The binder covers a largely hydrophobic patch of a YlxR domain-containing protein from the Terrabacteria group, spanning helices, short strands and nearby loops, with charged residues around it. The binder is an antibody Fv. Its residues are marked HC (heavy chain) or LC (light chain), and unmarked residues are the target's. Numbering runs sequentially along each chain shown, not by an antibody scheme. Every structure and every effect on binding here comes from computation, not experiment.

Target sequence: MEAPTIAQGVRPRRQPQRTCIACRAEQGKRELIRLVRTPEGRVRVDPSGKANGRGAYVHPNRECWEKALRGGTIKNALKITPAVDDIEALRAFGLALPAKEGDSV

Starting design: VH: QVQLLESGGKLVKPGGSLRLSCAASGFTFSDYPMIWIRQAPGKGLEWISYISGSGDTTIYADSLMGRFTISRDNAKNSLYLQMNSLRTEDTAVYYCARLAHLTGKGGFKGPALDHWGQGTLVTVSS VL: DIVMTQSPLSLPVTPGEPASISCRSSQSLVLVIGASFLEWYLQKPGQSPQLLIYLASIRASGVPDRFSGSGSGTDFTLKISRVEAEDAGVYYCMQMIKFPYTFGGGTKVEIK

Predicted complex (target, then binder):
């Protein structure tokens, strides 16, 4: 087991923090889904978090995905106009996600 | 036990209307998007409609030509399909299905229709 | 629309022998790196469809390990290593990467 032991007042090893491009809240990157612009200019979901390319992060819920798909949010974050086929796939992916926690009650 | 049970299929004349129901139990209904799928006799499966867990987003196959309306009542754990202006080509068994995210590689989840009802037969004939 | 093409249409199999079913999509089903949004369903005689495989290769809960899915992009295969009588029915592939969701035309597996 490699989890660090935390003592009072000591700064533990932690995962990098990332901001959801939809709601702008910070989370550890394991709590977010990474979108990547591939070298071929396509937008993909990257479960490993390690694929080459510029990344952006979105909460794994329908509301954040719908918001991320509005306007130029993904375009601005990834510095590319996503292909139409990629936007369509991302929309279907988001509609299959669960509702945002706290809003689904 | 996740259970889905369709009802309301019957014989109707062309031009008529019919409302199908799908009763859900054994899970938190409002957490899941729901799907209608139909199967004409001796034919394959055709997706016809999607509704989000909250009910705020609906999507339809173009082949329905605006004649069908999907809805849900989360307080009653019920999914509905209102079918209007029925045609003989609408004759089919109609299934409701739950759209779930199932665990895959590295903890990443993917979509699947993990539970289906038994279907209800709609026959459209003069 | 994404067209899903299955082959063969009909597949008679002797019990204990392997079976292989092909599914081809008219467009790539890759959105997630390392995965394709392709499912397999089995409809046994007189029953509703049941999920076998999701994400092209992951067996659903309760599905025996004689079933395996493979492929990526546009070409996918479902294999049954040793067919049993209970495996008879119609197998459908399905894509869930884009609306409209679409199914293959089906492959009827018959036990000889």
């Amino acid at each position: 087991m490699e989890a660090p032991t935390i003592a009072q007042g000591v700064r533990p090893r932690r995962q990098p923090q990332r901001t959801c491009i939809a709601c702008r809240a910070e989370q550890g990157k394991r709590e977010l889904i990474r979108l990547v612009r591939t070298p071929e200019g396509r937008v993909r979901v990257d479960p490993s978090g390690k694929a080459n390319g510029r990344g952006a992060y979105v909460h794994p819920n329908r509301e954040c995905w719908e918001k991320a798909l509005r306007g130029g949010t993904i375009k601005n974050a990834l510095k590319i106009t996503p292909a139409v086929d990629d936007i369509e796939a991302l929309r279907a992916f988001g509609l299959a996600l669960p509702a945002k926690e706290g809003d689904s009650v | 036990q996740v259970q889905l049970l369709e009802s309301g299929g019957k014989l109707v004349k062309p031009g008529g209307s019919l409302r199908l129901s799908c009763a859900a139990s054994g899970f938190t209904f409002s957490d899941y998007p729901m799907i209608w799928i139909r199967q004409a006799p001796g034919k394959g499966l055709e997706w016809i409609s999607y509704i989000s867990g909250s009910g705020d987003t609906t999507i339809y196959a173009d082949s329905l030509m605006g004649r069908f309306t999907i809805s849900r009542d989360n307080a009653k754990n019920s999914l509905y399909l209102q079918m209007n202006s029925l045609r003989t080509e609408d004759t089919a068994v109609y299934y409701c299905a739950r759209l779930a995210h199932l665990t895959g590689k590295g903890g990443f989840k993917g979509p699947a229709l993990d539970h289906w009802g038994q279907g209800t037969l709609v026959t459209v004939s003069s | 629309d994404i067209v899903m093409t299955q082959s063969p249409l009909s597949l008679p199999v002797t019990p204990g022998e392997p079976a292989s079913i092909s599914c081809r999509s008219s467009q790539s089903l890759v959105l997630v790196i390392g995965a394709s949004f392709l499912e397999w369903y089995l409809q046994k005689p007189g029953q509703s469809p049941q999920l076998l495989i999701y994400l092209a290769s992951i067996r659903a809960s309760g599905v025996p390990d004689r079933f395996s899915g493979s492929g990526s992009g546009t070409d996918f295969t479902l294999k049954i290593s040793r067919v049993e009588a209970e495996d008879a029915g119609v197998y459908y592939c399905m894509q869930m990467i884009k609306f409209p969701y679409t199914f293959g035309g089906g492959t009827k597996v018959e036990i000889k």

What would you expect from HC D31R, replacing a CDR-H1 aspartate that has no steady target contact? Expect stronger binding, probably. The arginine packs against loop residue A99 and hydrogen bonds to its backbone, while HC P33 gains contact with A96. Anchoring a previously idle position likely explains the gain, and the replacement is carried forward.

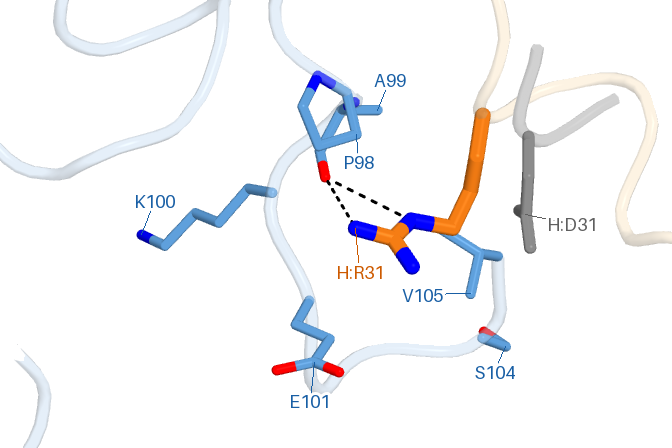
HC D31R beside target A99 and E101, with the old side chain gray, the new one orange and target residues blue. Throughout, dashed lines are the polar contacts of just the one model drawn; the description keeps to bonds found in a majority of the models.

LC I33, in CDR-L1, packs against R44 and D46 and shares a backbone hydrogen bond with V45. Would LC I33K bind more weakly than the best design so far, or more strongly? Far more weakly, the prediction says. Lysine only grazes V45, and the backbone bond is gone. A flexible, charged chain seems poorly suited to holding this loop against the target's strand.

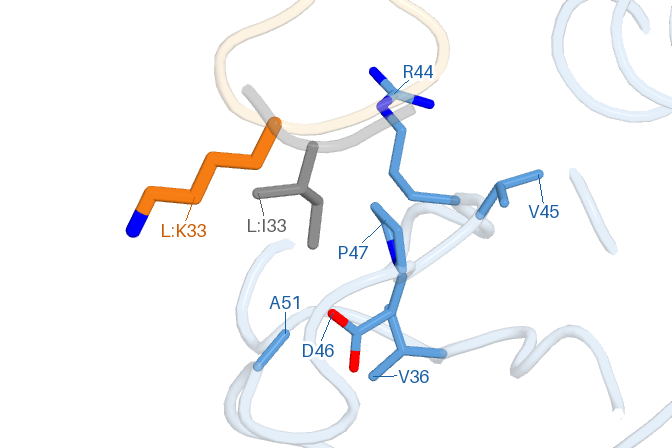
LC I33K near target R44, V45 and D46.

HC D56, in CDR-H2, forms a salt bridge with R62 but lies near the like-charged E66. LC K98, in CDR-L3, packs against and bridges to D85 and E88. Can you order HC D56R with LC K98N without worrying about losing binding? No, predicted binding drops. The arginine finds no steady partner, and the asparagine keeps only E88, through packing and a hydrogen bond. Several other HC contacts also disappear. The lost charge pairs are a plausible cause, though neither replacement can be blamed alone.

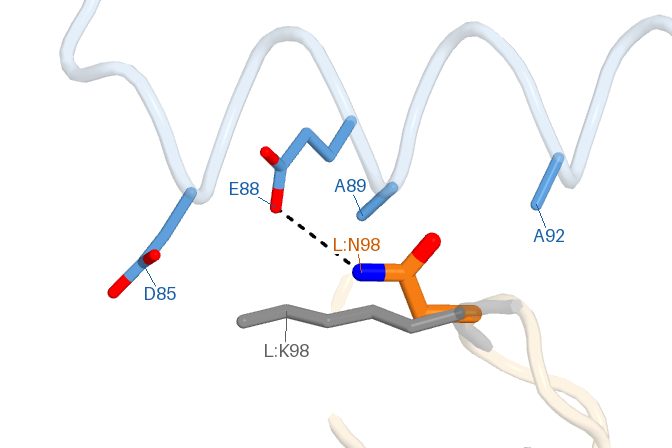
LC K98N near target D85 and E88.

HC T57, in CDR-H2, rests on L95. HC H101, in CDR-H3, packs against F93, A96 and L97 and hydrogen bonds to the F93 backbone. Tighter or looser after HC T57I with HC H101V? Tighter, in the model. Isoleucine reaches both L95 and R62, while valine keeps all three packing partners without the hydrogen bond. HC K109 gains contact with target I33 and F93, and HC R31 with E101, though HC S52 leaves R62. Nonpolar side chains probably suit this greasy surface better. Both replacements are carried forward and share the credit.

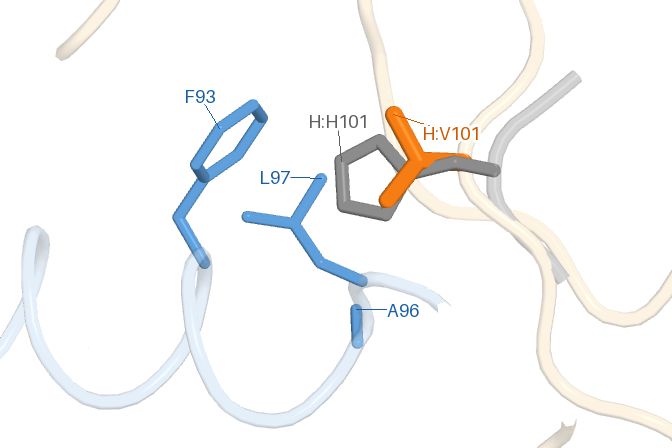
HC H101V against target F93, A96 and L97.

What should happen with HC P33I plus HC P111K, given that the first proline packs on A96 and the second, in CDR-H3, only brushes F93 and A96? Expect much weaker binding. The model cannot place this variant reliably, so there are no new contacts to read. Prolines restrict the backbone, and removing two may disturb the loops' shapes.

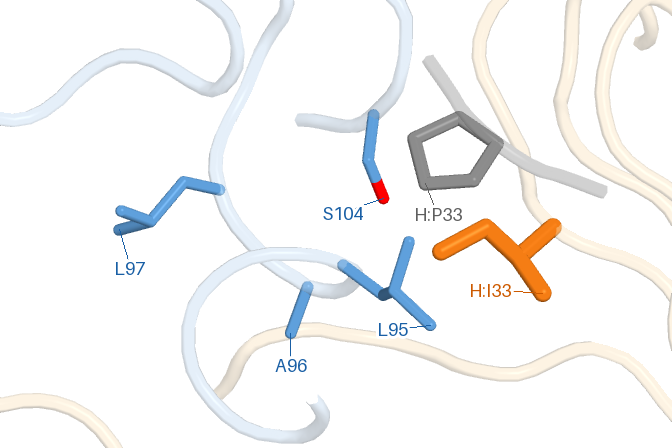
HC P33I near target L95, A96 and L97.

Would HC V101I, which enlarges the valine sitting on F93, A96 and L97, weaken or strengthen binding? Probably neither, as the predictions are about equal. Isoleucine touches the same three residues, so the extra carbon seems to fit without adding anything. Valine stays.

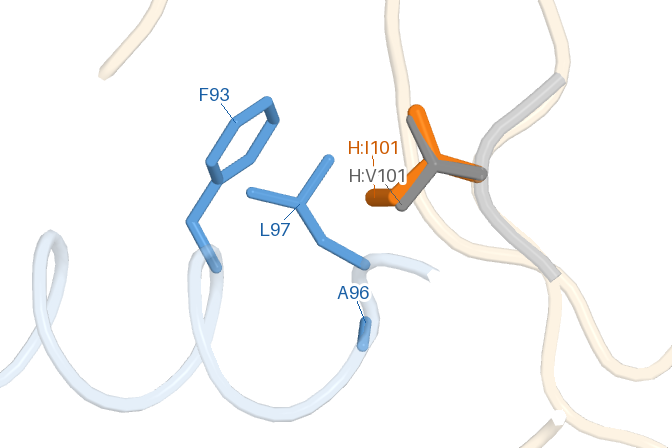
HC V101I against target F93, A96 and L97.

LC V32 packs against V45 and P47, and LC I33 holds R44, V45 and D46. Is LC V32Y with LC I33Q a safe order? No, modelled binding falls. Tyrosine keeps the valine's partners, but glutamine retains only R44 and loses the backbone bond to V45. That echoes the lysine round and suggests a need for isoleucine's branched, nonpolar shape, although the tyrosine may contribute.

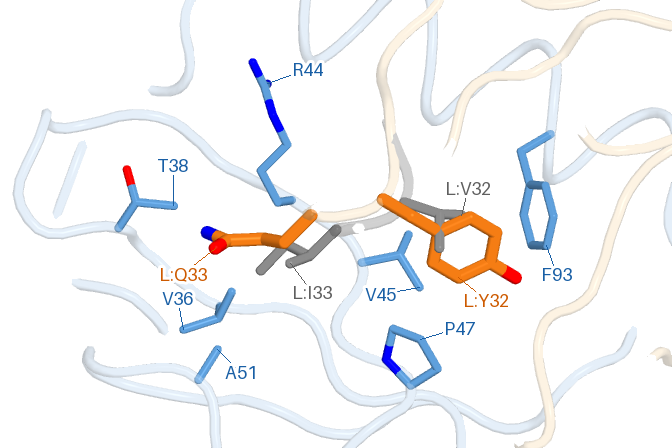
LC V32Y and LC I33Q near target R44, V45 and P47.

Tighter or looser when HC P33I is paired with LC V30E, replacing residues that pack on A96 and R44 respectively? Looser, by prediction. The pose shifts, the isoleucine only skims L95 and A96, and the glutamate makes a backbone hydrogen bond to R44. LC V32 gains F93, but HC R31 loses its hold on A99. Both variants carrying HC P33I fare badly, which hints that the proline positions CDR-H1, though neither isolates it.

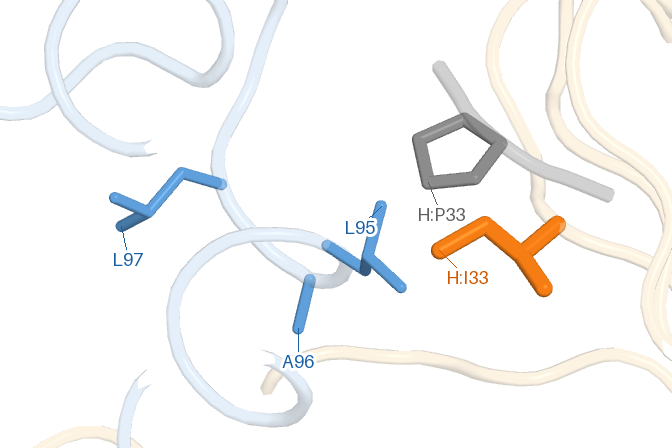
HC P33I near target L95, A96 and L97.

What would you expect if HC Y32F removed the hydroxyl from a tyrosine that hardly meets P98? Expect roughly unchanged binding. Phenylalanine is just as marginal a contact, so the hydroxyl appears to do little here. The tyrosine stays.

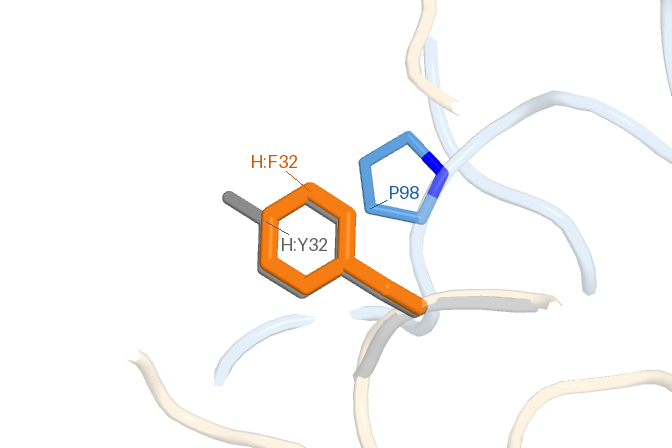
HC Y32F near target P98.

HC S30 lightly touches A99, and HC A100 lightly touches A96. Would HC S30D with HC A100Q bind more weakly or more strongly? About the same, the model suggests. Aspartate grazes V105, glutamine grazes A96, and HC Y32 settles against P98. Neither new side chain finds a firm partner, which probably explains the small effect, and neither is kept.

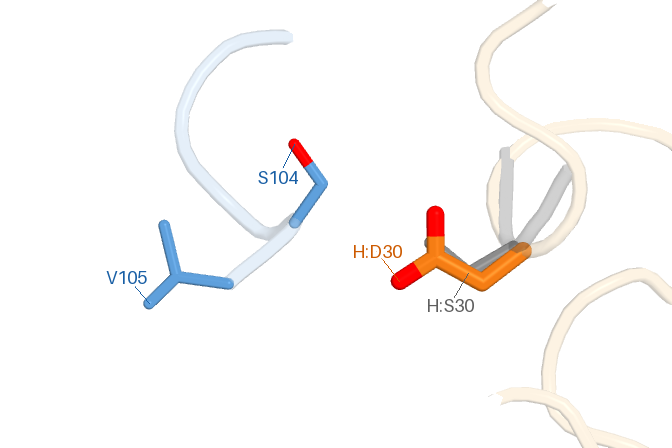
HC S30D near target S104 and V105.

Can you order HC S30W with LC V32I without losing binding, given the serine's faint contact with A99 and the valine's packing on V45 and P47? Yes, predicted binding holds steady. Tryptophan packs on A99 while HC R31 stops doing so, and isoleucine keeps the valine's partners. HC P111 takes over contact with F93 from HC K109. Contacts seem to be traded rather than added, and the best design so far stands.

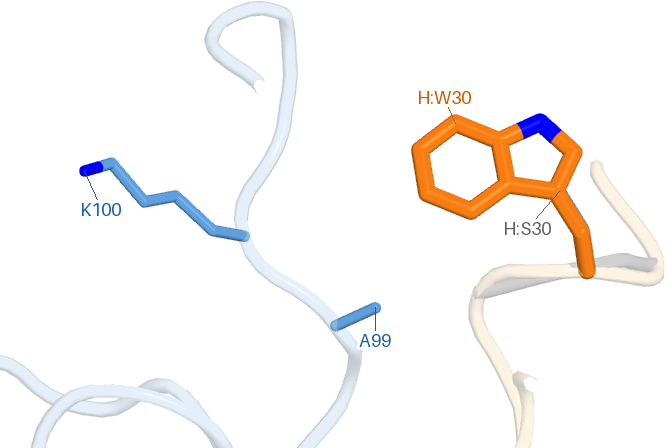
HC S30W beside target A99 and K100.

LC L31 nestles among V45, A89, L90 and F93 and shares a backbone hydrogen bond with V45, while LC K98 bridges to D85 and E88. Tighter or looser after LC L31R with LC K98R? Much looser, by computation, and no dependable pose emerges. Arginine preserves the charge of LC K98, so forcing a charge into the leucine's hydrophobic pocket is the likelier culprit, though this round cannot separate the two.

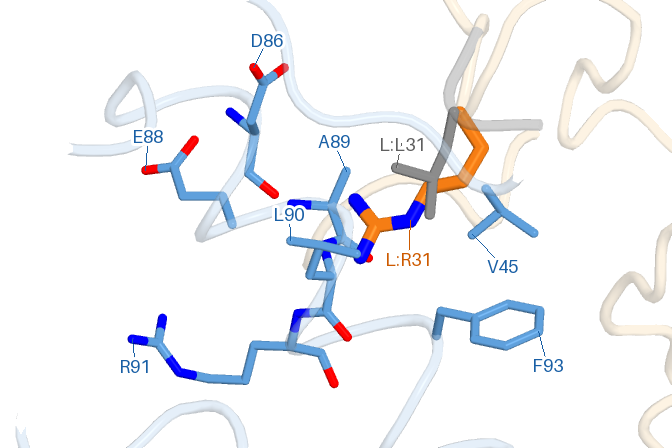
LC L31R, laid onto the earlier design's pose, near target V45, A89, L90 and F93.

In CDR-H3, HC G107 brushes P47 and HC F108 packs against it. What would you expect from HC G107D with HC F108M? Expect little change in binding. Methionine still packs on P47, and aspartate only skims R30 and P47. This contact apparently does not require an aromatic ring. The pair is not adopted.

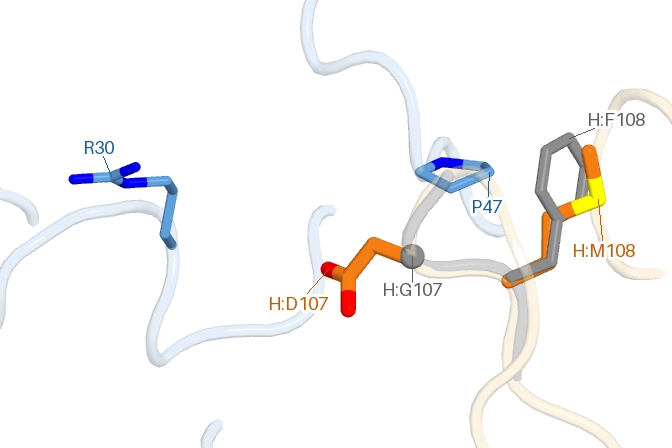
HC G107D and HC F108M near target R30 and P47.

Would HC S54E with LC L31Q bind more weakly or more strongly, replacing a serine that grazes R62 and the leucine lodged among V45, A89, L90 and F93? More weakly, according to the model. The glutamate lands near the like-charged E63. Glutamine keeps the V45 backbone bond and adds a hydrogen bond to the V43 backbone, but packs only on A89 and L90. HC R31 and HC K109 also lose some packing. Charge repulsion and a less well filled pocket could each be responsible.

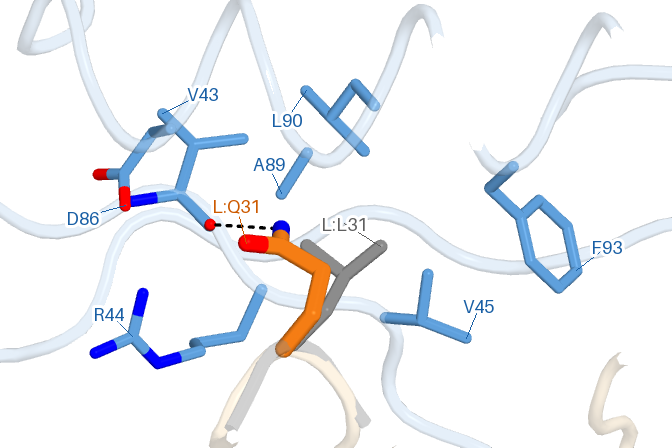
LC L31Q among target V43, V45, A89, L90 and F93.

Is LC L31Y, a lone replacement of the leucine that contacts V45, A89, L90 and F93, safe to order? No, binding is expected to drop. Tyrosine keeps all four partners and the backbone bond, and the only loss is HC K109 on F93, so the contacts explain little. Taken with arginine and glutamine, it suggests that the pocket prefers leucine's size and purely nonpolar character.

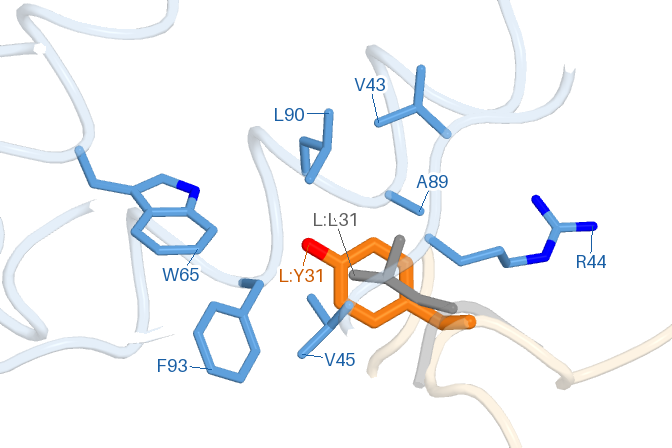
LC L31Y among target V45, A89, L90 and F93.

Tighter or looser with LC V32I by itself, where the valine packs on V45 and P47? Neither, really, in the prediction. Isoleucine keeps both contacts, and HC P111 again replaces HC K109 against F93. The position seems to accept either branched side chain, and valine stays.

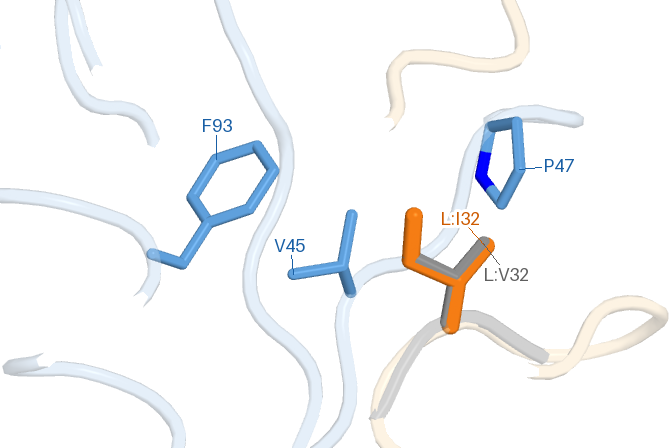
LC V32I near target V45, P47 and F93.

The best design overall carries HC D31R, HC T57I and HC H101V. It is predicted to bind far better than the starting design, and its interface is modelled with confidence. In that model, HC R31 also forms a salt bridge with E101, and HC K109 forms one with target E31.

Final design: VH: QVQLLESGGKLVKPGGSLRLSCAASGFTFSRYPMIWIRQAPGKGLEWISYISGSGDITIYADSLMGRFTISRDNAKNSLYLQMNSLRTEDTAVYYCARLAVLTGKGGFKGPALDHWGQGTLVTVSS VL: DIVMTQSPLSLPVTPGEPASISCRSSQSLVLVIGASFLEWYLQKPGQSPQLLIYLASIRASGVPDRFSGSGSGTDFTLKISRVEAEDAGVYYCMQMIKFPYTFGGGTKVEIK

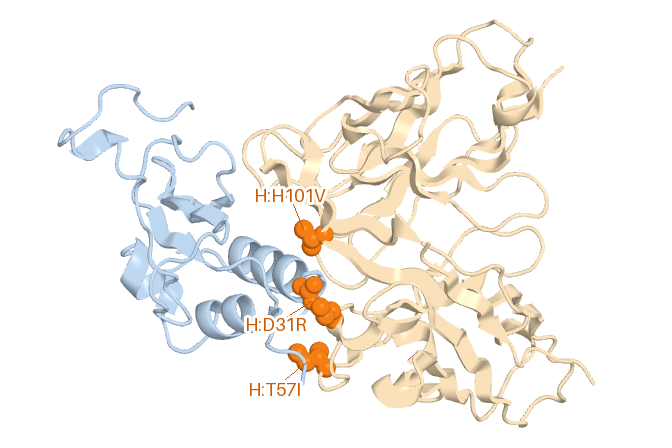
The final complex, with the target pale blue, the binder pale orange and side chains that differ from the start as orange spheres.

For this target, the predictions favor a nonpolar core with matched charges at its rim. On the strand side, they favor leucine at LC 31 among V45, A89, L90 and F93, and isoleucine at LC 33, both backbone bonded to V45, with valine or isoleucine at LC 32. Along the helix, they favor isoleucine at HC 57 against L95, together with valine or isoleucine at HC 101 against F93, A96 and L97. At the rim, they favor arginine at HC 31 for A99 and E101, and retaining HC D56 opposite R62 and LC K98 opposite D85 and E88.

They argue against charged or polar side chains at LC 31 and LC 33, including tyrosine at LC 31. Less certainly, since these changes came in pairs, they discourage replacing HC P33 or HC P111 and placing an acid near E63. The changes tried at HC 30, 32, 100, 107 and 108 make little predicted difference.